Side-chain edits in a minibinder against a YcfA family protein

The site on this bacterial YcfA family protein posed a problem of mixed chemistry. Its strands presented isoleucines among charged and polar side chains, so a binder had to cover nonpolar surface while leaving the neighbouring polar groups access to water or to hydrogen-bonding partners.

Target sequence: MSQADKLLAKILSGTSDKNIAFEQLCQLLIKLGFDERIRGSHHIYTKDGIEEILNLQPKQGKAKAYQVKQVREVILKYELGEQDESAL

Starting binder sequence: QSNLHRARVEARLERIKRRRMEKFERQQRRERERGETGETEQQQREAHEFMERVANEHIERLRELLLQQ

Predicted structure:
């Protein structure tokens, strides 16, 4: 299981939102296919076919908890975390 | 029928644009009121302008995708 898979599971659990490393969250979004744009402390993420835009900012090296929640909601809404799903 | 499809797409895009910017502005206000932003007022205006540009570019890509359906 990759570090990105471990981070994704941690985010989806919803139990550690105050303790997510900002850089790791950014790299997860890039791995999930988001385009990144940066201005100042704002890291803006977009992806074709996804209506939401994610605006992330670090707080002492960590992601802000409400922004982690926003990322989780987008991942769930668009099923971006489906990797080892087996046909049932 | 093509004019109705375009009108429906444009209405959907306008709702998306409005919801995005309202959410961004509310979050900035909340952080200012709680003293959590760490940004000057000018930095906040620049962030708003940047977000608006990124959002407009993304809307154009969505328009293209939706009109091809």
């Amino acid at each position: 299981m990759s570090q990105a898979d471990k981070l994704l599971a941690k985010i989806l659990s919803g139990t550690s939102d105050k303790n997510i490393a900002f850089e790791q969250l950014c790299q997860l979004l890039i791995k999930l296919g988001f385009d990144e744009r940066i201005r100042g402390s704002h890291h803006i993420y977009t992806k074709d076919g996804i209506e939401e835009i994610l605006n992330l900012q670090p707080k002492q090296g960590k992601a802000k908890a409400y922004q982690v929640k926003q990322v989780r909601e987008v991942i769930l809404k668009y099923e971006l975390g489906e990797q080892d799903e087996s046909a049932l | 029928q093509s004019n109705l499809h375009r009108a429906r797409v444009e209405a959907r895009l306008e709702r998306i644009k409005r919801r995005r910017m309202e959410k961004f502005e509310r979050q900035q206000r909340r952080e200012r009121e709680r003293g959590e932003t760490g940004e000057t007022e000018q930095q906040q205006r620049e962030a708003h302008e940047f977000m608006e540009r990124v959002a407009n570019e993304h809307i154009e890509r969505l328009r293209e995708l939706l009109l091809q359906q």

The 69-residue binder met the target with two helices and the loop between them. All structures and binding outcomes were computed by a prediction model, and none was measured experimentally. Each variant carried edits to the binder and was built from and compared with the running best, initially the starting design.

R20M with E39K was predicted to destabilize the complex severely. In the first helix, methionine still lay against target I53 but lost the arginine's hydrogen bond to the target E51 backbone. In the loop, E39 had hydrogen-bonded to target S41, H42 and Q57, whereas lysine only grazed H42. Either loss of polar pairing could have been responsible.

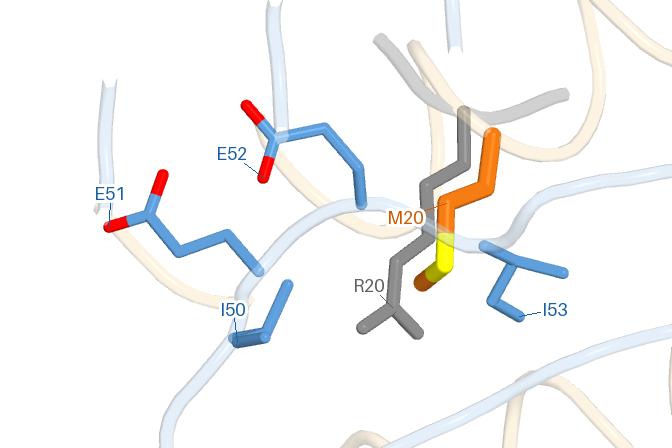
R20M beside target I50, E51, E52 and I53, with the old side chain gray, the new one orange and target residues blue. The close-ups each come from a single predicted structure, whose polar contacts are dashed; only those that persist from model to model count as bonds in the text.

K23H with E31I left predicted binding about the same. K23 had rested against target Q70, and E31 had formed a salt bridge with target K64 and a hydrogen bond with target Y66. Neither replacement held a steady contact, suggesting that these interactions were dispensable.

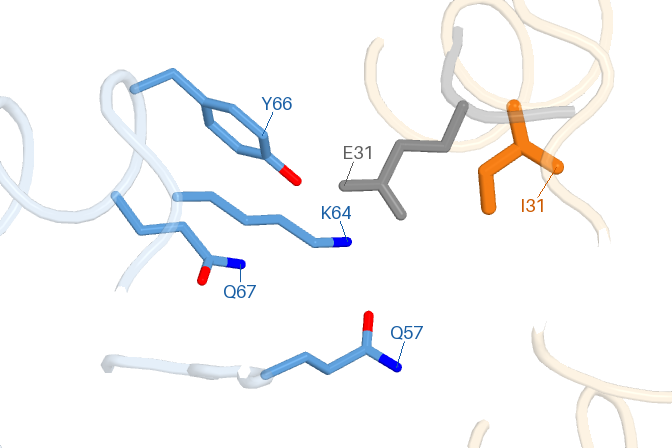
E31I with target Q57, K64, Y66 and Q67.

E57D and L62I, both in the second helix, scored level with the running best. The shorter aspartate preserved the salt bridge to target R37, and isoleucine, like leucine, only brushed the loop around target I50.

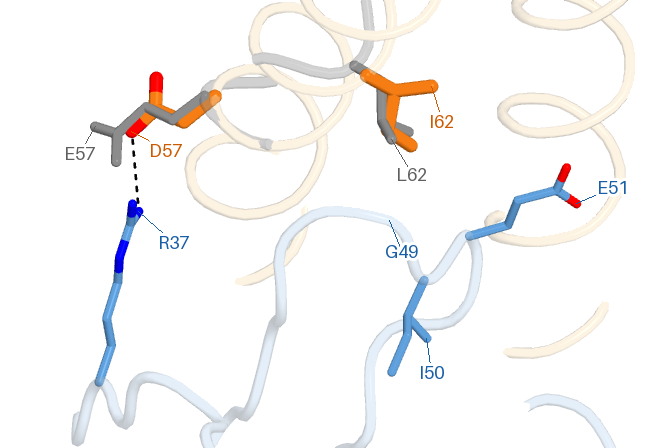
E57D and L62I with target R37, G49, I50 and E51.

The variant carrying Q27F and E31G was predicted to bind far worse. Both positions disengaged, giving up contacts with target K64, Y66 and Q70. Since E31I had been tolerated, likelier causes were the bulky ring at 27 or a loosening of the first helix by flexible glycine.

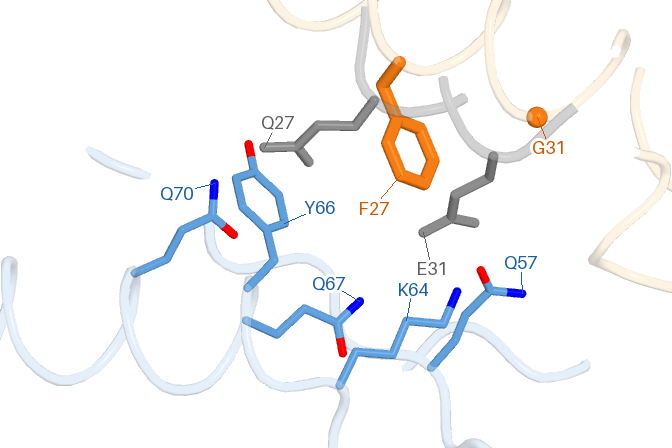
Q27F and E31G with target Q57, K64, Y66, Q67 and Q70.

Q27E with V54L made little difference to predicted binding. Glutamate kept the hydrogen bond to target Q70, while binder R30 took up contact with target Y66. Leucine lay against target R37 and I44 as valine had, so the chemistry was largely conserved.

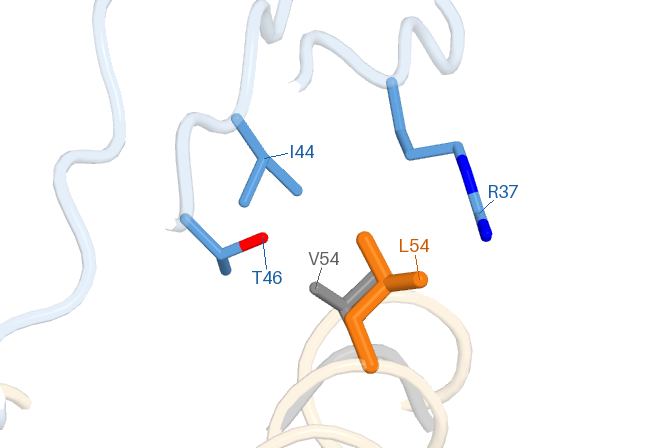
V54L with target R37, I44 and T46.

A47V with M51F was predicted to boost binding, and this variant became the running best. The partners were unchanged: target H42 for position 47, and target I44 and I53 for position 51. A rigid aromatic ring may have covered the isoleucines better than methionine, although this comparison did not separate the edits.

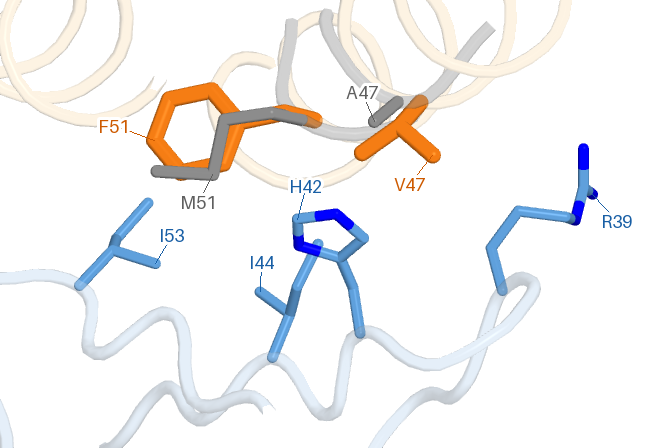
A47V and M51F with target R39, H42, I44 and I53.

With R19N and F51D, predicted binding was much weaker. Position 19 had no lasting contact before or after. Aspartate at 51 hydrogen-bonded to target N55 but left target I53, and binder R20 and Q27 lost their hydrogen bonds to the target. Placing a charge against nonpolar target I44, at the expense of its hydration, probably accounted for much of the penalty.

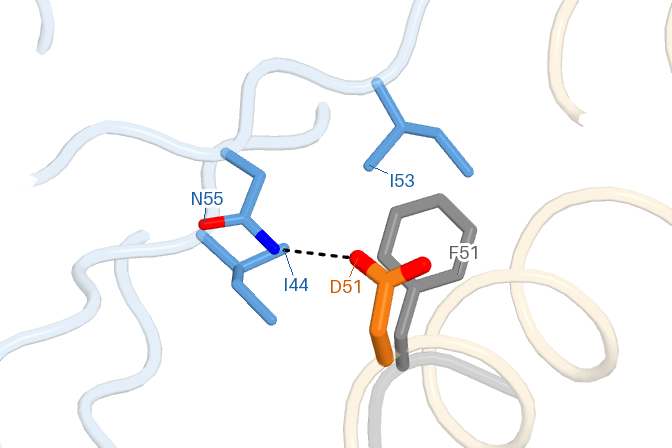
F51D with target I44, I53 and N55.

R20N with the reversion V47A scored above the running best and replaced it, carrying F51 forward. Arginine had hydrogen-bonded to the backbone of target E51, whereas asparagine reached the backbones of both E51 and I53. Its short amide can donate and accept hydrogen bonds, which plausibly suited this stretch of exposed backbone. Alanine at 47 still touched target H42, now joined by binder F24, so the reversion may also have contributed.

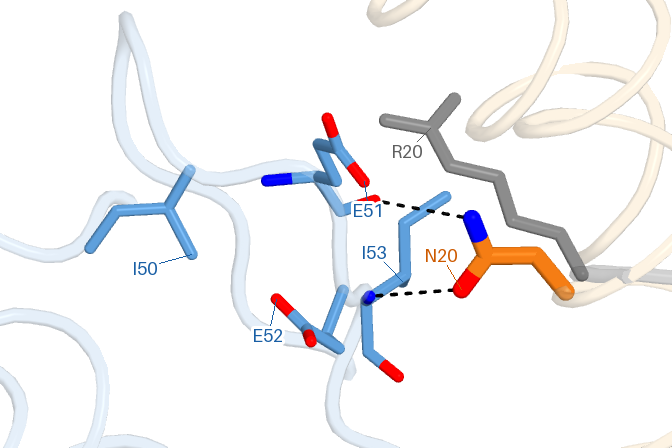
R20N with target I50, E51, E52 and I53.

Q27L with V54R was predicted to bind about equally well. Leucine stayed against target Y66 without the hydrogen bond to target Q70. Arginine retained valine's contact with target I44 and added a hydrogen bond to target T46, but approached the positive charge of target R37. Gains and losses may have cancelled.

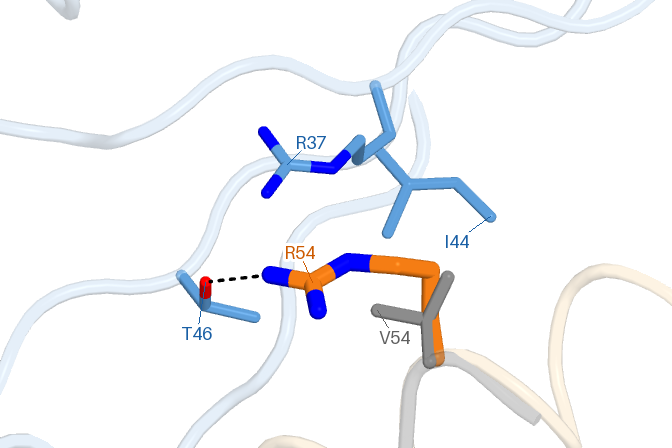
V54R with target R37, I44 and T46.

Combining V54L with R61G left the predicted stability of the complex essentially unchanged. Leucine reached target R37 as well as I44, while glycine removed the salt bridge to target D48. That bridge was either worth little or offset by the added contact.

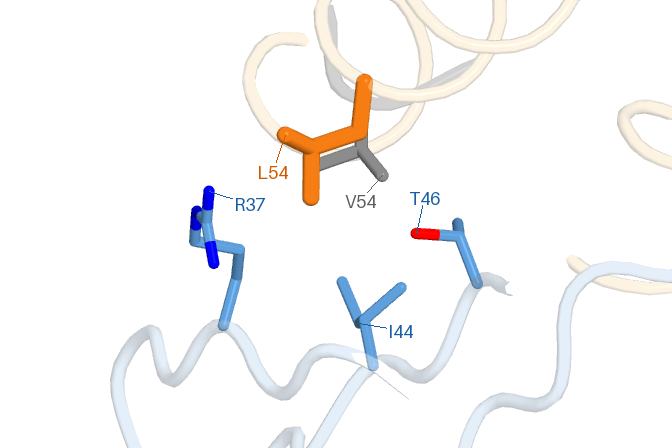
V54L beside target R37, I44 and T46.

F50W with L65R scored alongside the running best. Tryptophan covered the same target residues as phenylalanine, R37, I38, R39 and I44, and arginine turned a simple contact with target D48 into a salt bridge. Binder E39 and A47 lost their interactions with target H42, perhaps offsetting any gain.

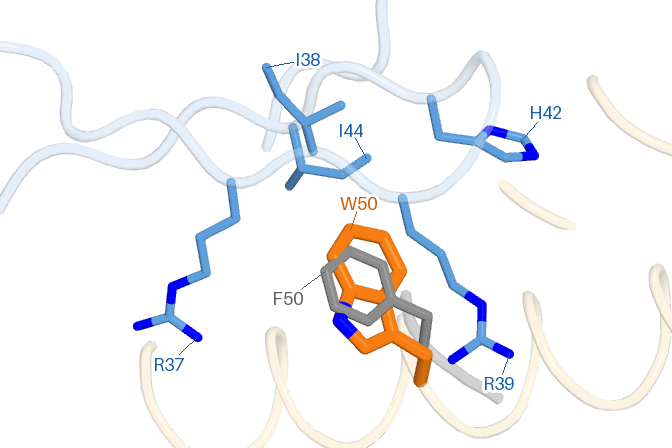
F50W with target R37, I38, R39, H42 and I44.

Predicted binding held steady with I16T and E57A. Threonine preserved the contact with target E51, whereas alanine abolished the salt bridge to target R37. This ion pair apparently added little, as is common where water competes for the charges.

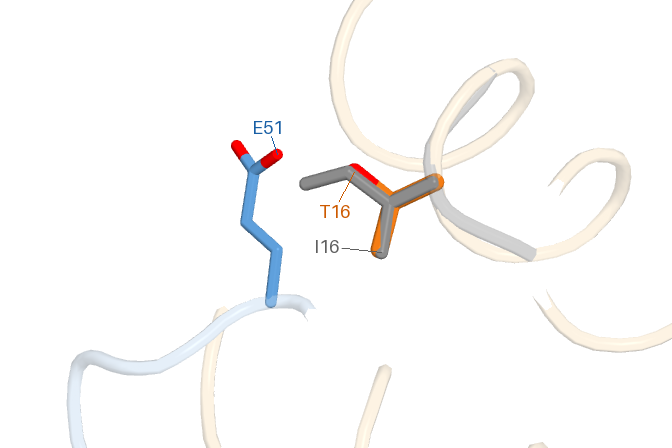
I16T with target E51.

N20L with F51I was predicted to diminish binding. Leucine lay against target E52 and I53, but its side chain could not replace the asparagine's hydrogen bonds to the backbone. Isoleucine at 51 touched target I44 and N55 and no longer reached I53. Both edits removed interactions with the same strand, and either could explain the decline.

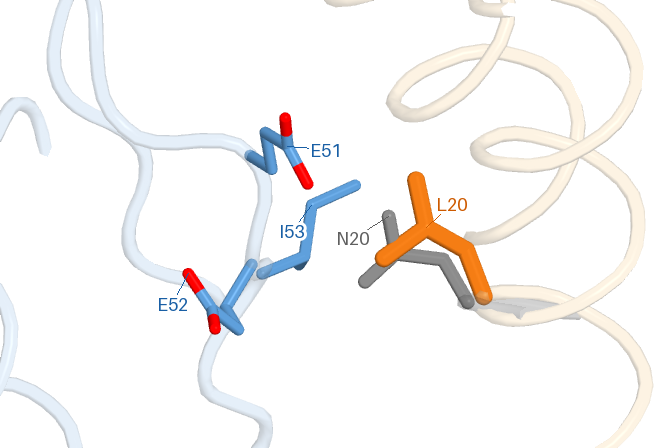
N20L with target E51, E52 and I53.

K23M with F24Q had no appreciable effect on predicted binding. Position 23 remained at the fringe, near target Q70. Glutamine at 24 exchanged the ring's contacts with target H42 and N55 for a hydrogen bond to N55, apparently a fair trade on this polar patch.

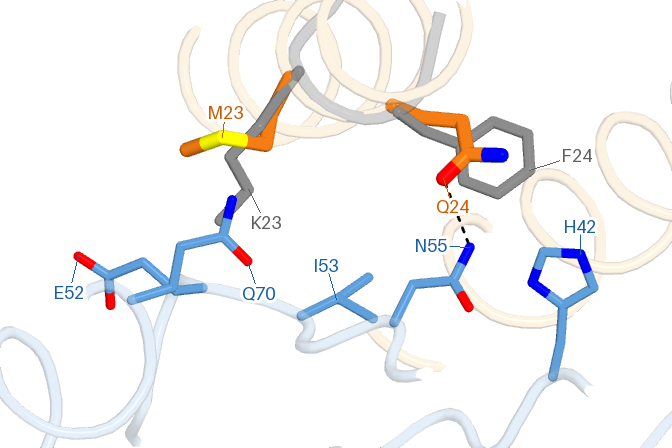
K23M and F24Q with target H42, E52, I53, N55 and Q70.

The R19Q and F50S variant scored about even with the running best. Position 19 lost only a glancing contact with target E51. Serine at 50 kept target R39 but gave up R37, I38 and I44, so the ring seemed less important than its broad footprint implied. Binder R53 also no longer sat near target R39, and relief of that repulsion may have compensated.

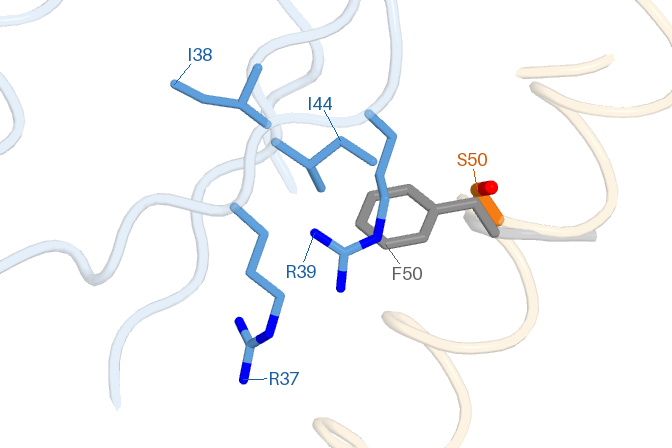
F50S with target R37, I38, R39 and I44.

A47H with L62S was predicted to be roughly neutral. Histidine kept the alanine's contact with target H42 and added hydrogen bonds to target H42 and N55, while binder F24 lost its hold on H42. Serine dropped the leucine's contact with target G49. The new hydrogen bonds thus brought no net advantage in this pairing.

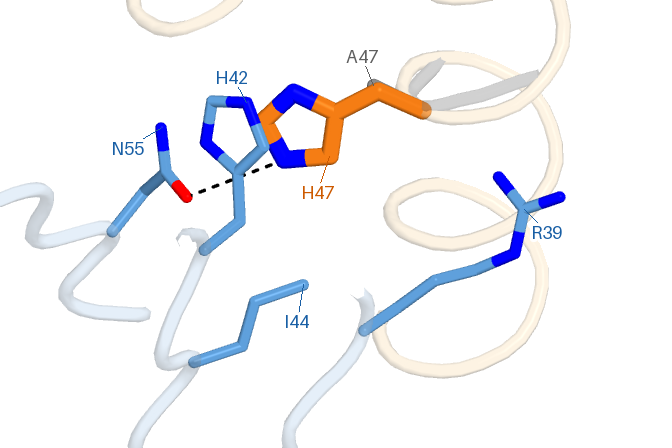
A47H with target R39, H42, I44 and N55.

I16K with L62N scored below the running best. Lysine added a salt bridge to the existing contact with target E51, and asparagine hydrogen-bonded to the backbone of target G49, where leucine had simply rested. These contacts did not explain the decline.

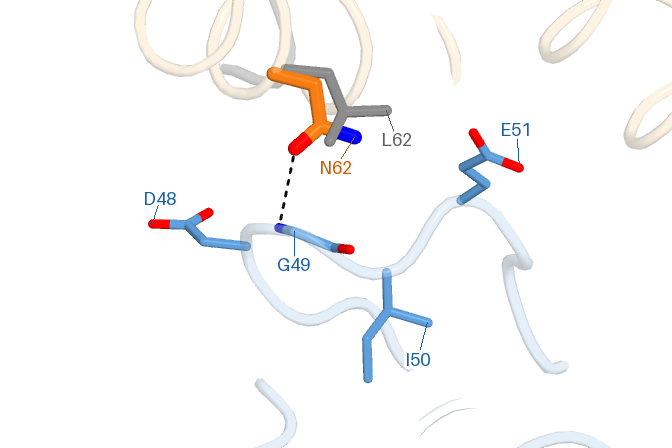
L62N with target D48, G49, I50 and E51.

After Q27V and A47T, predicted binding was much as before. Valine lost the hydrogen bond to target Q70 and only skimmed the surface, while position 47 shifted from target H42 to R39. Binder E31 traded its bonds to target K64 and Y66 for one to target Q57, again suggesting an adaptable region.

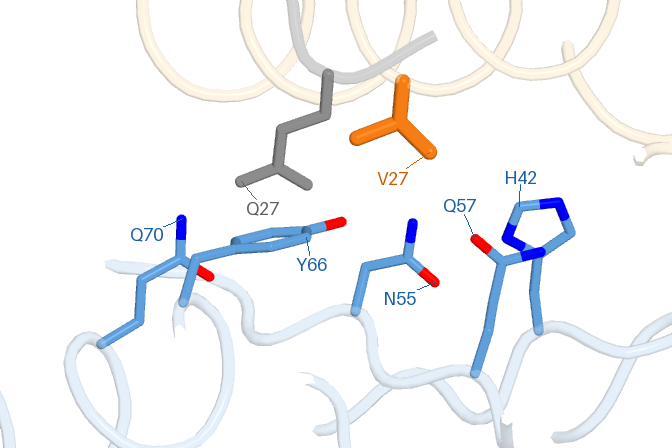
Q27V with target H42, N55, Q57, Y66 and Q70.

N20H with L62Q was predicted to destabilize the complex. Histidine kept the hydrogen bond to the target E51 backbone but not the one to I53, and glutamine left target G49 for faint contacts with I50 and E51. Because serine had been tolerated at 62, the change at 20 was the likelier cause.

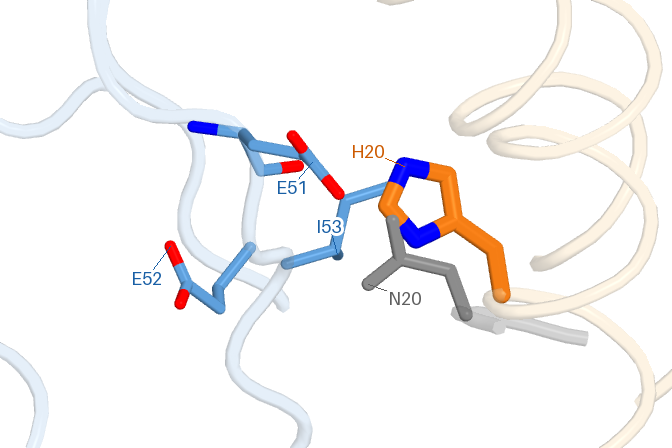
N20H with target E51, E52 and I53.

The best design overall differed from the start by R20N and M51F. It was predicted to bind far better than the starting design, and its interface was modelled with confidence.

Final binder sequence: QSNLHRARVEARLERIKRRNMEKFERQQRRERERGETGETEQQQREAHEFFERVANEHIERLRELLLQQ

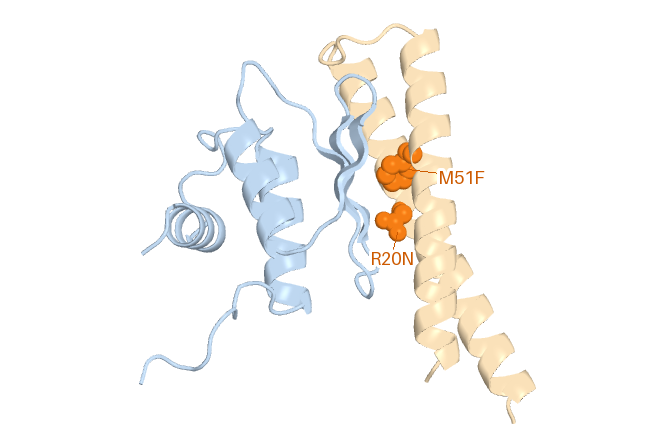
The final complex, with the target pale blue, the binder pale orange and the side chains from R20N and M51F as orange spheres.

Taken together, the predictions favored a binder anchored around target I44 and I53, although paired edits left each position's share an inference. At binder position 51 they favored a large nonpolar side chain spanning both isoleucines, with phenylalanine the best of those tried. At position 20 they favored asparagine, a compact amide able to bond to the backbone of target E51 and I53. Glutamate at binder position 39, facing target H42, also appeared worth keeping. Binder positions 23, 24, 50 and 54 accepted quite different side chains, and the salt bridges to target R37, D48 and K64 could each be lost with little predicted effect. The changes to avoid were a charge or a shorter branched side chain at 51, residues at 20 that gave up backbone hydrogen bonds, and the pairings of R20M with E39K, Q27F with E31G, and I16K with L62N.